# Mutating a nanobody against an antitoxin Xre/MbcA/ParS-like protein

The target is an antitoxin Xre/MbcA/ParS-like toxin-binding domain-containing protein.

Target sequence: MAWTLTVDRVIAPRDAASLRDPLPLLERLQRAFGQRAVSRLLDVGAGTVANWMSGKRSMSAPMIKRVIDLHDVFSRALQIYEPQVVVDWLLGNDRYLDGRRPIDVLVLEGAGPLVEALDGHASLGYP

Starting nanobody, numbered sequentially along the chain: DVQLVESGGGLVQPGGSLRLSCAASESLSEDSPIAWYRQGPGEQRELVAVIYHGDILRYADSVKGRFTISRDNAKNMVYLLMSNLRPEDTAVYYCNRGRNAPWGQGTQVTVSS

Folding the sequences together gives this model.
């Protein structure tokens, strides 16, 4: 599958740092993980991502911020984990977050605690 | 979509207590995280407290030990009990399901002698 072969190159941290437009970021997330995973992570219907990508709907300012935050977290997590593990991590429970789901922390508190948790994963091993 | 309406704000003296309420227009899942945020004059909105799945609670350092978040799922309510209030707690308080969800009107809390 073409998506699998290009994941690391598509989600390179250098590329993420240069982008302000959310659509290229959303496209990279979709290439890396598929539309269903992206829809689950953004908590939107499956058709909504497609409508954003086609231009049928605009993204709200809060959703643009969430896409940017998610992409930044992904870029760091892919330095440690394979793409499917990153999705499982975001939707599961994390010991460094005292049992909270990383995706919920991102939505409610922002990316900072997730960066700290990933630093802990790299230092102490498995999440 | 679920509408969240904040209430319970008011004028209170330093050291006083106040309970804010967050009413949901529809039943909330017991698993749905809810947070309180606040925005003081000329400041950016900041997180105050969060209730996560399984009633895991998180608080901003500035309010730890003074504020308590709780929920009553039977009444579709989330509460913020604020104790030992300080002038720096003066802000409009908002409850929300996440930073990406629409914001309500909020409820003003003013701590002044």
């Amino acid at each position: 599958m073409a998506w699998t072969l290009t994941v690391d190159r598509v989600i390179a941290p250098r590329d993420a740092a240069s982008l302000r437009d959310p659509l290229p970021l959303l496209e990279r997330l979709q290439r890396a993980f598929g539309q269903r995973a992206v829809s689950r992570l953004l908590d939107v219907g499956a058709g909504t991502v497609a409508n954003w990508m086609s231009g049928k709907r605009s993204m709200s300012a809060p959703m643009i911020k969430r896409v940017i935050d998610l992409h930044d977290v992904f870029s760091r997590a892919l330095q440690i984990y394979e793409p499917q593990v990153v999705v499982d991590w975001l939707l599961g429970n994390d010991r460094y977050l005292d049992g909270r789901r990383p995706i919920d922390v991102l939505v409610l508190e922002g990316a900072g605690p997730l960066v700290e948790a990933l630093d802990g994963h790299a230092s102490l091993g498995y999440p | 979509d679920v509408q969240l309406v904040e209430s319970g704000g008011g004028l209170v003296q330093p050291g006083g207590s106040l309970r804010l309420s967050c009413a949901a227009s529809e039943s909330l899942s017991e698993d749905s995280p809810i947070a309180w945020y606040r925005q003081g004059p000329g400041e950016q909105r900041e997180l105050v407290a969060v209730i996560y799945h399984g009633d895991i609670l998180r608080y901003a350092d500035s309010v730890k030990g003074r504020f308590t978040i709780s929920r009553d799922n039977a009444k579709n309510m989330v509460y913020l009990l604020m104790s030992n209030l300080r002038p720096e707690d003066t802000a409009v308080y908002y409850c929300n399901r996440g930073r990406n969800a629409p914001w309500g009107q909020g409820t003003q809390v003013t701590v002044s002698s």

All structures here are computed, so every effect on binding is a prediction rather than a measurement.

## Trial 1: P33Y/R58D

In the starting design, the first parent, CDR1 Pro33 rests on target Asp104 and Leu108, while CDR2 Arg58 lies against the similarly charged target Arg100. Predicted binding is sharply reduced, and no reliable pose emerges. Aspartate should remove that repulsion, but it approaches acidic target residues, and tyrosine may be too large for the proline's place. Either mutation could be responsible.

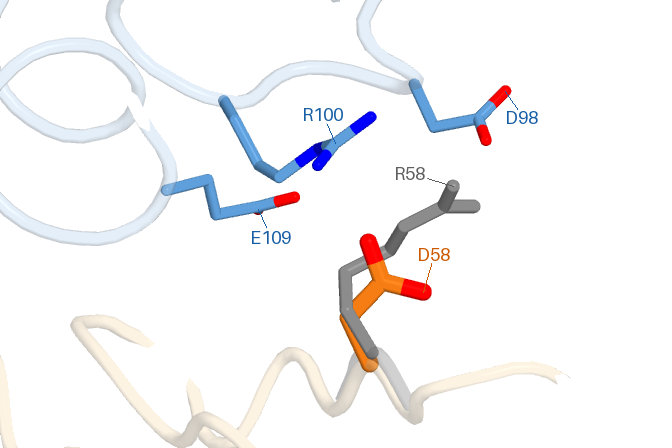
R58D overlaid on the parent's pose near target Asp98, Arg100 and Glu109, with the old side chain gray, the new one orange and target residues blue. In every panel, a dashed line is a polar contact in that particular model; the text counts only contacts that most of the models share.

## Trial 2: Y52W

Binder Tyr52, in CDR2, touches target Arg100, Asp104, Val105 and Leu108 and hydrogen-bonds to Glu109. Tryptophan is predicted to be very damaging in this parent. The placement of the nanobody becomes uncertain, leaving no contacts to explain the loss.

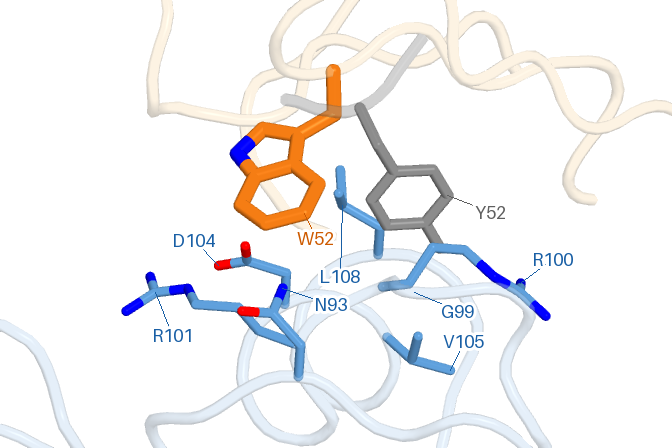
Y52W overlaid on the parent's pose among target Arg100, Asp104, Val105 and Leu108.

## Trial 3: I56T/R99K

Binder Ile56 lies on target Gly99 and Arg100. Arg99, in CDR3, forms a salt bridge with target Asp69 and hydrogen bonds to the backbone of Leu106 and Val107. The variant underperforms badly in silico and has no dependable pose. Lysine keeps the charge but may not bridge several partners as guanidinium can, and threonine offers less nonpolar surface than isoleucine.

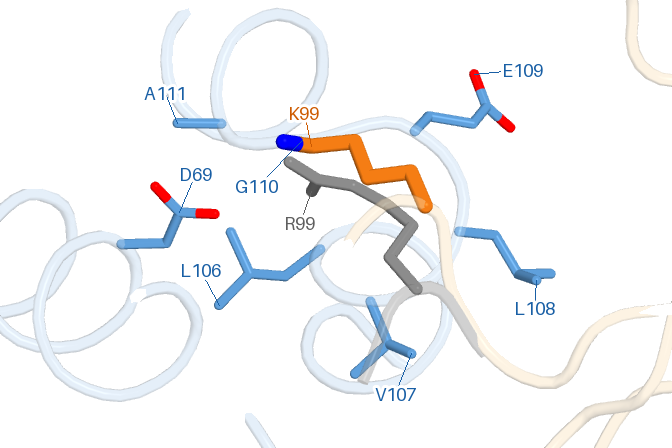
R99K beside target Asp69, Leu106, Val107 and Leu108.

## Trial 4: G98Y/N100V

Both mutations fall in CDR3, where Gly98 grazes target Val107 and Leu108, and Asn100 meets target Pro62 and Arg66. The pair is expected to hurt considerably, and the complex is not reliably modeled. A ring in place of glycine could crowd the interface, though valine's share is unknown.

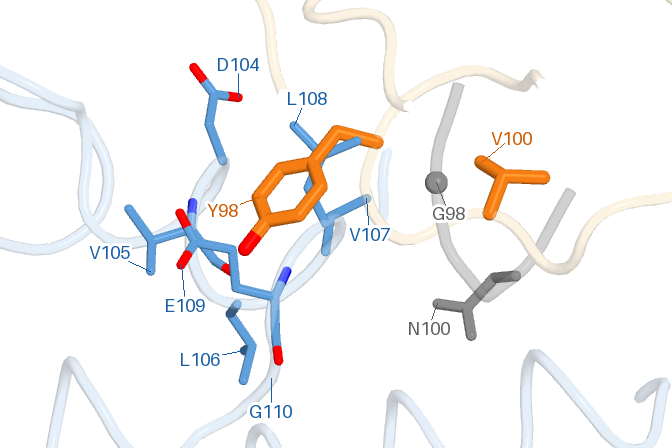
G98Y/N100V overlaid on the parent's pose along target residues Asp104 to Gly110.

## Trial 5: Y52V/N96S

Binder Tyr52 spans the target from Arg100 to Glu109, whereas Asn96 only brushes target Leu108. The variant is predicted to bind much more weakly, with no settled pose. Valine probably cannot cover the surface that the ring does, but the serine may also contribute.

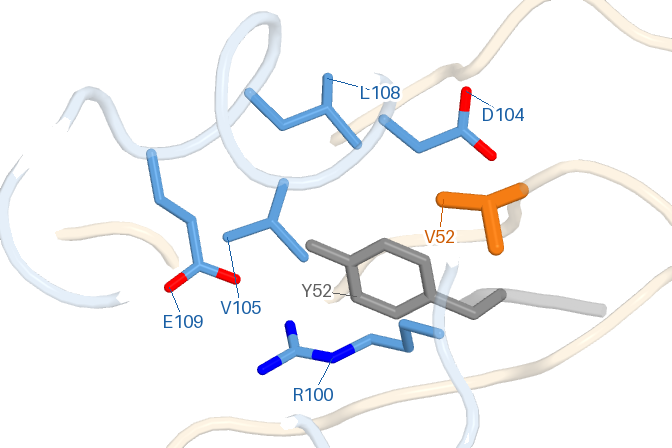
Y52V facing target Arg100, Asp104, Val105, Leu108 and Glu109.

## Trial 6: Y52H/N100S

These mutations replace the binder tyrosine that hydrogen-bonds to target Glu109 and the asparagine beside target Pro62 and Arg66. Predicted binding is reduced, and the pose is again doubtful. Both new side chains are smaller and may fall short of their partners.

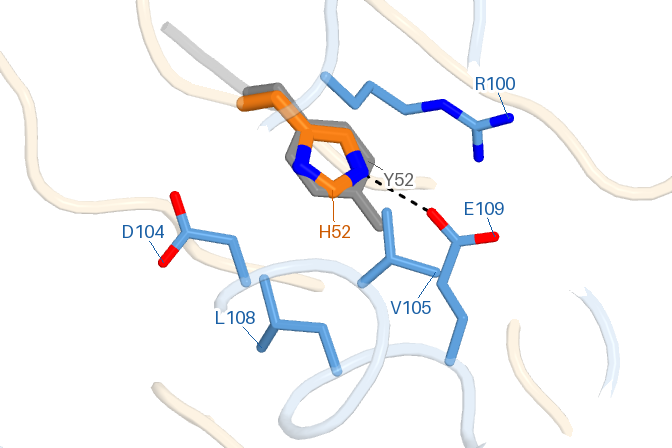
Y52H near target Arg100, Asp104, Val105, Leu108 and Glu109.

## Trial 7: V50I/G98R

Binder Val50 sits against target Leu108, and Gly98 lightly contacts Val107 and Leu108. In silico, the variant falls far below the parent and yields no trustworthy pose. Both mutations add bulk around Leu108, where room may be scarce.

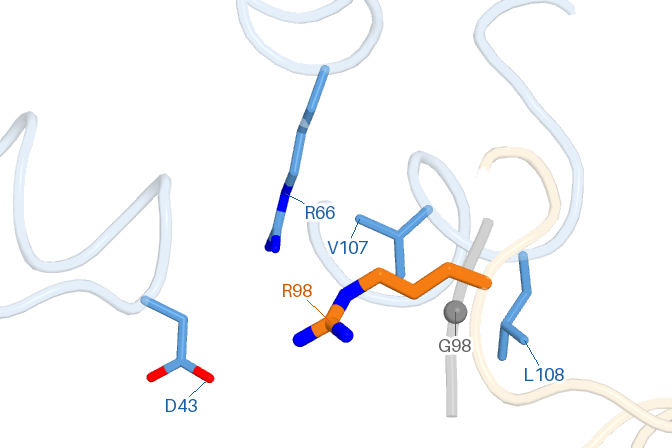
G98R with target Asp43, Arg66, Val107 and Leu108.

## Trial 8: Y52W/N100Y

Binder Tyr52 covers the patch around target Val105 and Leu108, and Asn100 contacts target Pro62 and Arg66. Predicted binding is greatly improved, and this variant becomes the parent.

Trp52 keeps the tyrosine's partners, including the hydrogen bond to Glu109. Tyr100 lies against target Lys65, Arg66 and Val107 and hydrogen-bonds to Asp69. Binder Arg58 also gains a salt bridge to target Glu109, while Ile56 loses its contacts. Since Y52W alone is predicted to hurt, N100Y makes the difference between the two variants. Its ring probably suits the long aliphatic stems of lysine and arginine while placing a hydroxyl by the aspartate.

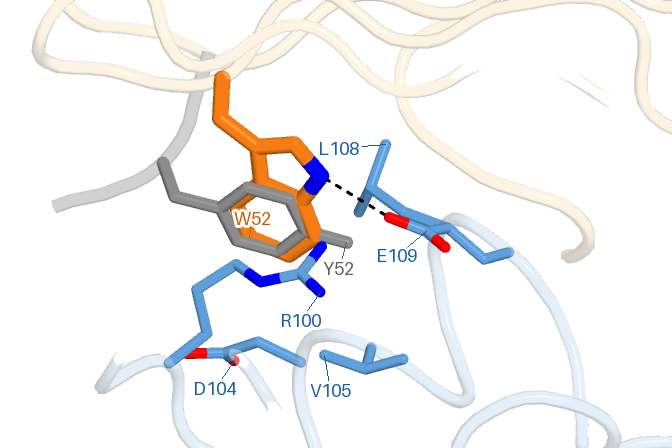
Y52W against target Arg100, Asp104, Val105, Leu108 and Glu109.

## Trial 9: I34V

Binder Ile34, in CDR1, has no persistent contact with the target. Shortening it is predicted to weaken binding. Val34 makes no lasting contact either, but Trp52 loses target Val105 and Glu109, suggesting an indirect shift in how the loops sit.

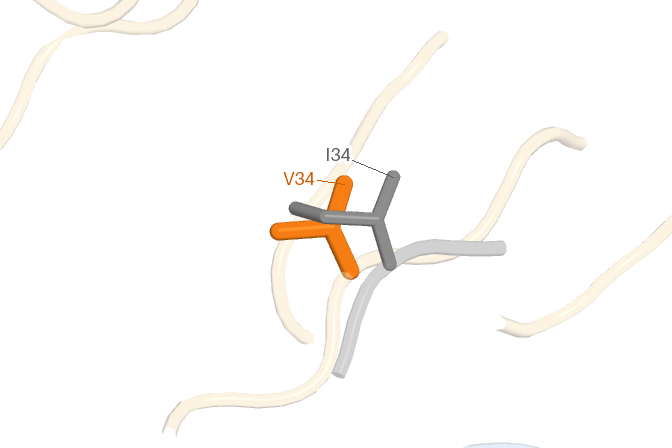
I34V, with no target residue close enough to draw.

## Trial 10: A101S

Binder Ala101 follows Tyr100 in CDR3 and does not steadily touch the target. Serine here is expected to hurt a great deal. It adds no contact, and binder Val50 and Trp52 both part from target Glu109. The contacts do not explain how so small a change has this reach.

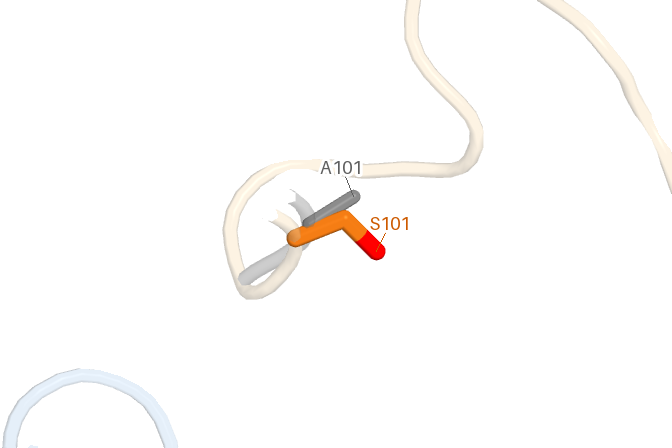
A101S, with no target residue within drawing range.

## Trial 11: R58K/Y100L

Binder Arg58 pairs with target Glu109, and Tyr100 rests on Lys65, Arg66 and Val107 while bonding to Asp69. The mutations are predicted to be severely damaging, and no credible pose remains. Leucine lacks both ring and hydroxyl, a plausible cause, though the lysine's effect cannot be separated.

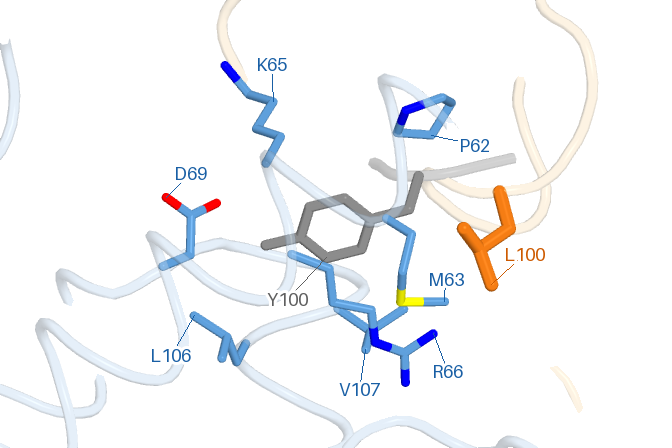
Y100L overlaid on the parent's pose near target Lys65, Arg66, Asp69 and Val107.

## Trial 12: D55G

Binder Asp55 lies in CDR2 without a stable target partner. The glycine variant outperforms the parent in silico and takes its place.

Gly55 makes no steady contact itself. Elsewhere, binder Pro33 regains target Asp104, His53 meets target Arg101, and Arg97 forms a salt bridge with target Asp43. Binder Tyr37 loses its hydrogen bond to Leu108, and Leu47 and Val50 leave Glu109. Glycine may ease the CDR2 turn and let the nanobody settle differently.

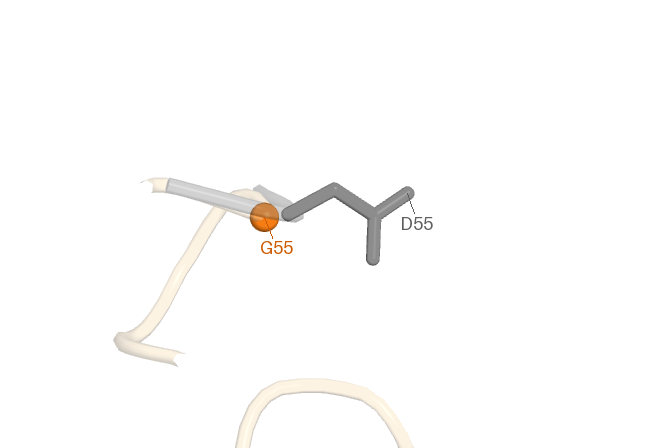
D55G with the previous binder overlaid on the new pose and no target residue near enough to show.

## Trial 13: W52Y/Y100N

This trial restores two starting residues, replacing binder Trp52 on the target's Leu108 patch and Tyr100 beside target Asp69. The variant is predicted to bind far more weakly. Tyr52 covers the same residues as tryptophan and hydrogen-bonds to Glu109, but Asn100 reaches only Pro62 and Lys65. The salt bridge from binder Arg97 to Asp43 also disappears. Position 100 is the likelier source of the loss.

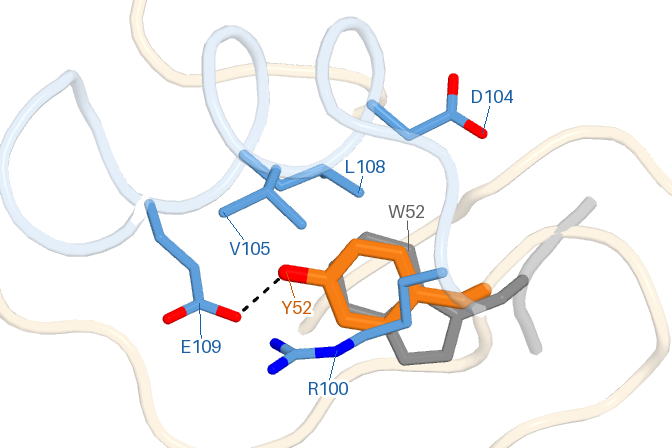
W52Y beside target Arg100, Asp104, Val105, Leu108 and Glu109.

## Trial 14: Y100N

Here only binder Tyr100 changes, the residue contacting target Lys65, Arg66, Asp69 and Val107. Predicted binding drops steeply. Asparagine retains just Lys65, and neighboring binder Arg99 loses its hydrogen bond to Leu106 and its packing against Val107. Tyrosine thus appears both to grip the target helix and to steady Arg99.

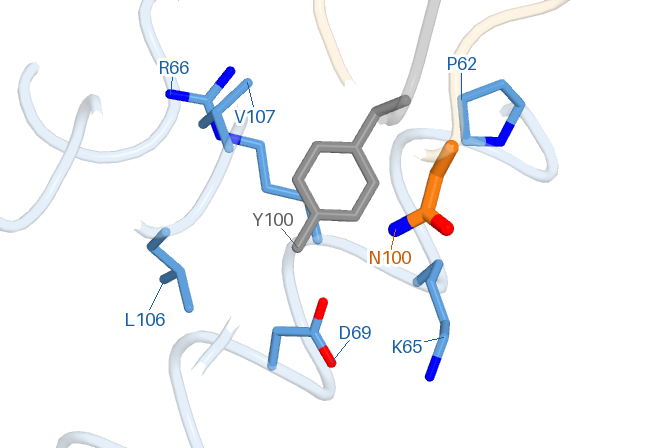
Y100N near target Pro62, Lys65, Arg66, Asp69 and Val107.

## Trial 15: R58K/Y100D

In this parent, binder Arg58 forms a salt bridge with target Asp98, while Tyr100 hydrogen-bonds to Asp69. The variant underperforms by a wide margin in silico. Lys58 preserves the salt bridge, but Asp100 touches only Pro62, and binder Arg99 loses its hydrogen bonds to Leu106 and Val107. Despite the basic residues nearby, aspartate is probably too short to stand in for tyrosine and may be repelled by Asp69.

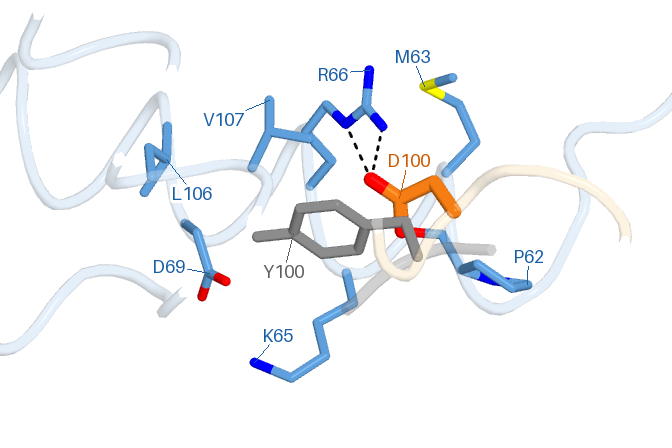
Y100D among target Pro62, Lys65, Arg66, Asp69 and Val107.

## Trial 16: S29R/I34V

Neither Ser29 nor Ile34 of the binder's CDR1 holds a lasting target contact. Together, the mutations are predicted to be advantageous, and both are kept.

Arg29 forms a salt bridge with target Asp43, hydrogen-bonds to its backbone and leans on Val44. Adjacent binder Glu30 gains salt bridges to target Arg40 and Arg101, while Val34 stays clear of the interface. Arginine is the likely driver, given these contacts and the predicted cost of I34V in an earlier parent, but it is not tested alone.

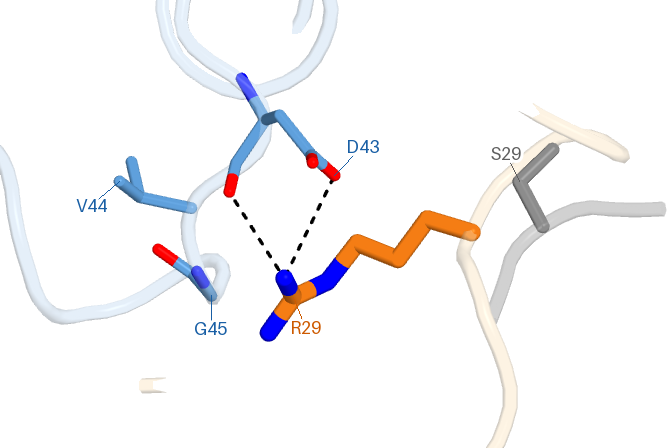
S29R near target Asp43, Val44 and Gly45, with the previous binder overlaid on the new pose.

## The resulting design

The best design carries S29R/I34V/Y52W/D55G/N100Y. Its interface is modeled with confidence, and it is predicted to bind much more tightly than the starting nanobody.

Final sequence: DVQLVESGGGLVQPGGSLRLSCAASESLREDSPVAWYRQGPGEQRELVAVIWHGGILRYADSVKGRFTISRDNAKNMVYLLMSNLRPEDTAVYYCNRGRYAPWGQGTQVTVSS

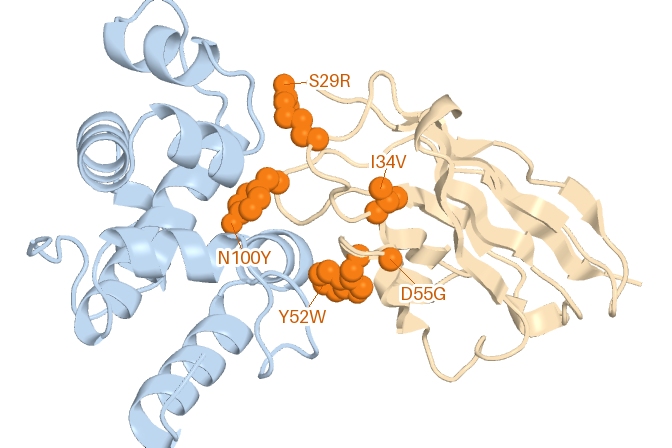
The whole final complex, with the target pale blue, the binder pale orange and side chains that differ from the start as orange spheres.

## What this target wants

The predictions most clearly favor tyrosine at binder position 100, with its ring along target Lys65, Arg66 and Val107 and its hydroxyl by Asp69. Beside it, they favor keeping Arg99, which links Asp69 to the backbone of Leu106 and Val107, although its replacement is tested only in a pair.

Position 52 appears to need a large aromatic over target Val105 and Leu108. Tryptophan does well only alongside Tyr100 and is not shown to be superior to tyrosine. Around this core, the models favor glycine at 55 and complementary charges: binder Arg29 and Arg97 at target Asp43, Glu30 at target Arg40 and Arg101, and Arg58 at target Asp98.

The predictions disfavor variants with smaller residues at 52, short or aliphatic ones at 100, or bulky replacements for Gly98, though most of this evidence comes from paired mutations. Positions away from the interface also call for care, since A101S and I34V each reduce predicted binding on their own.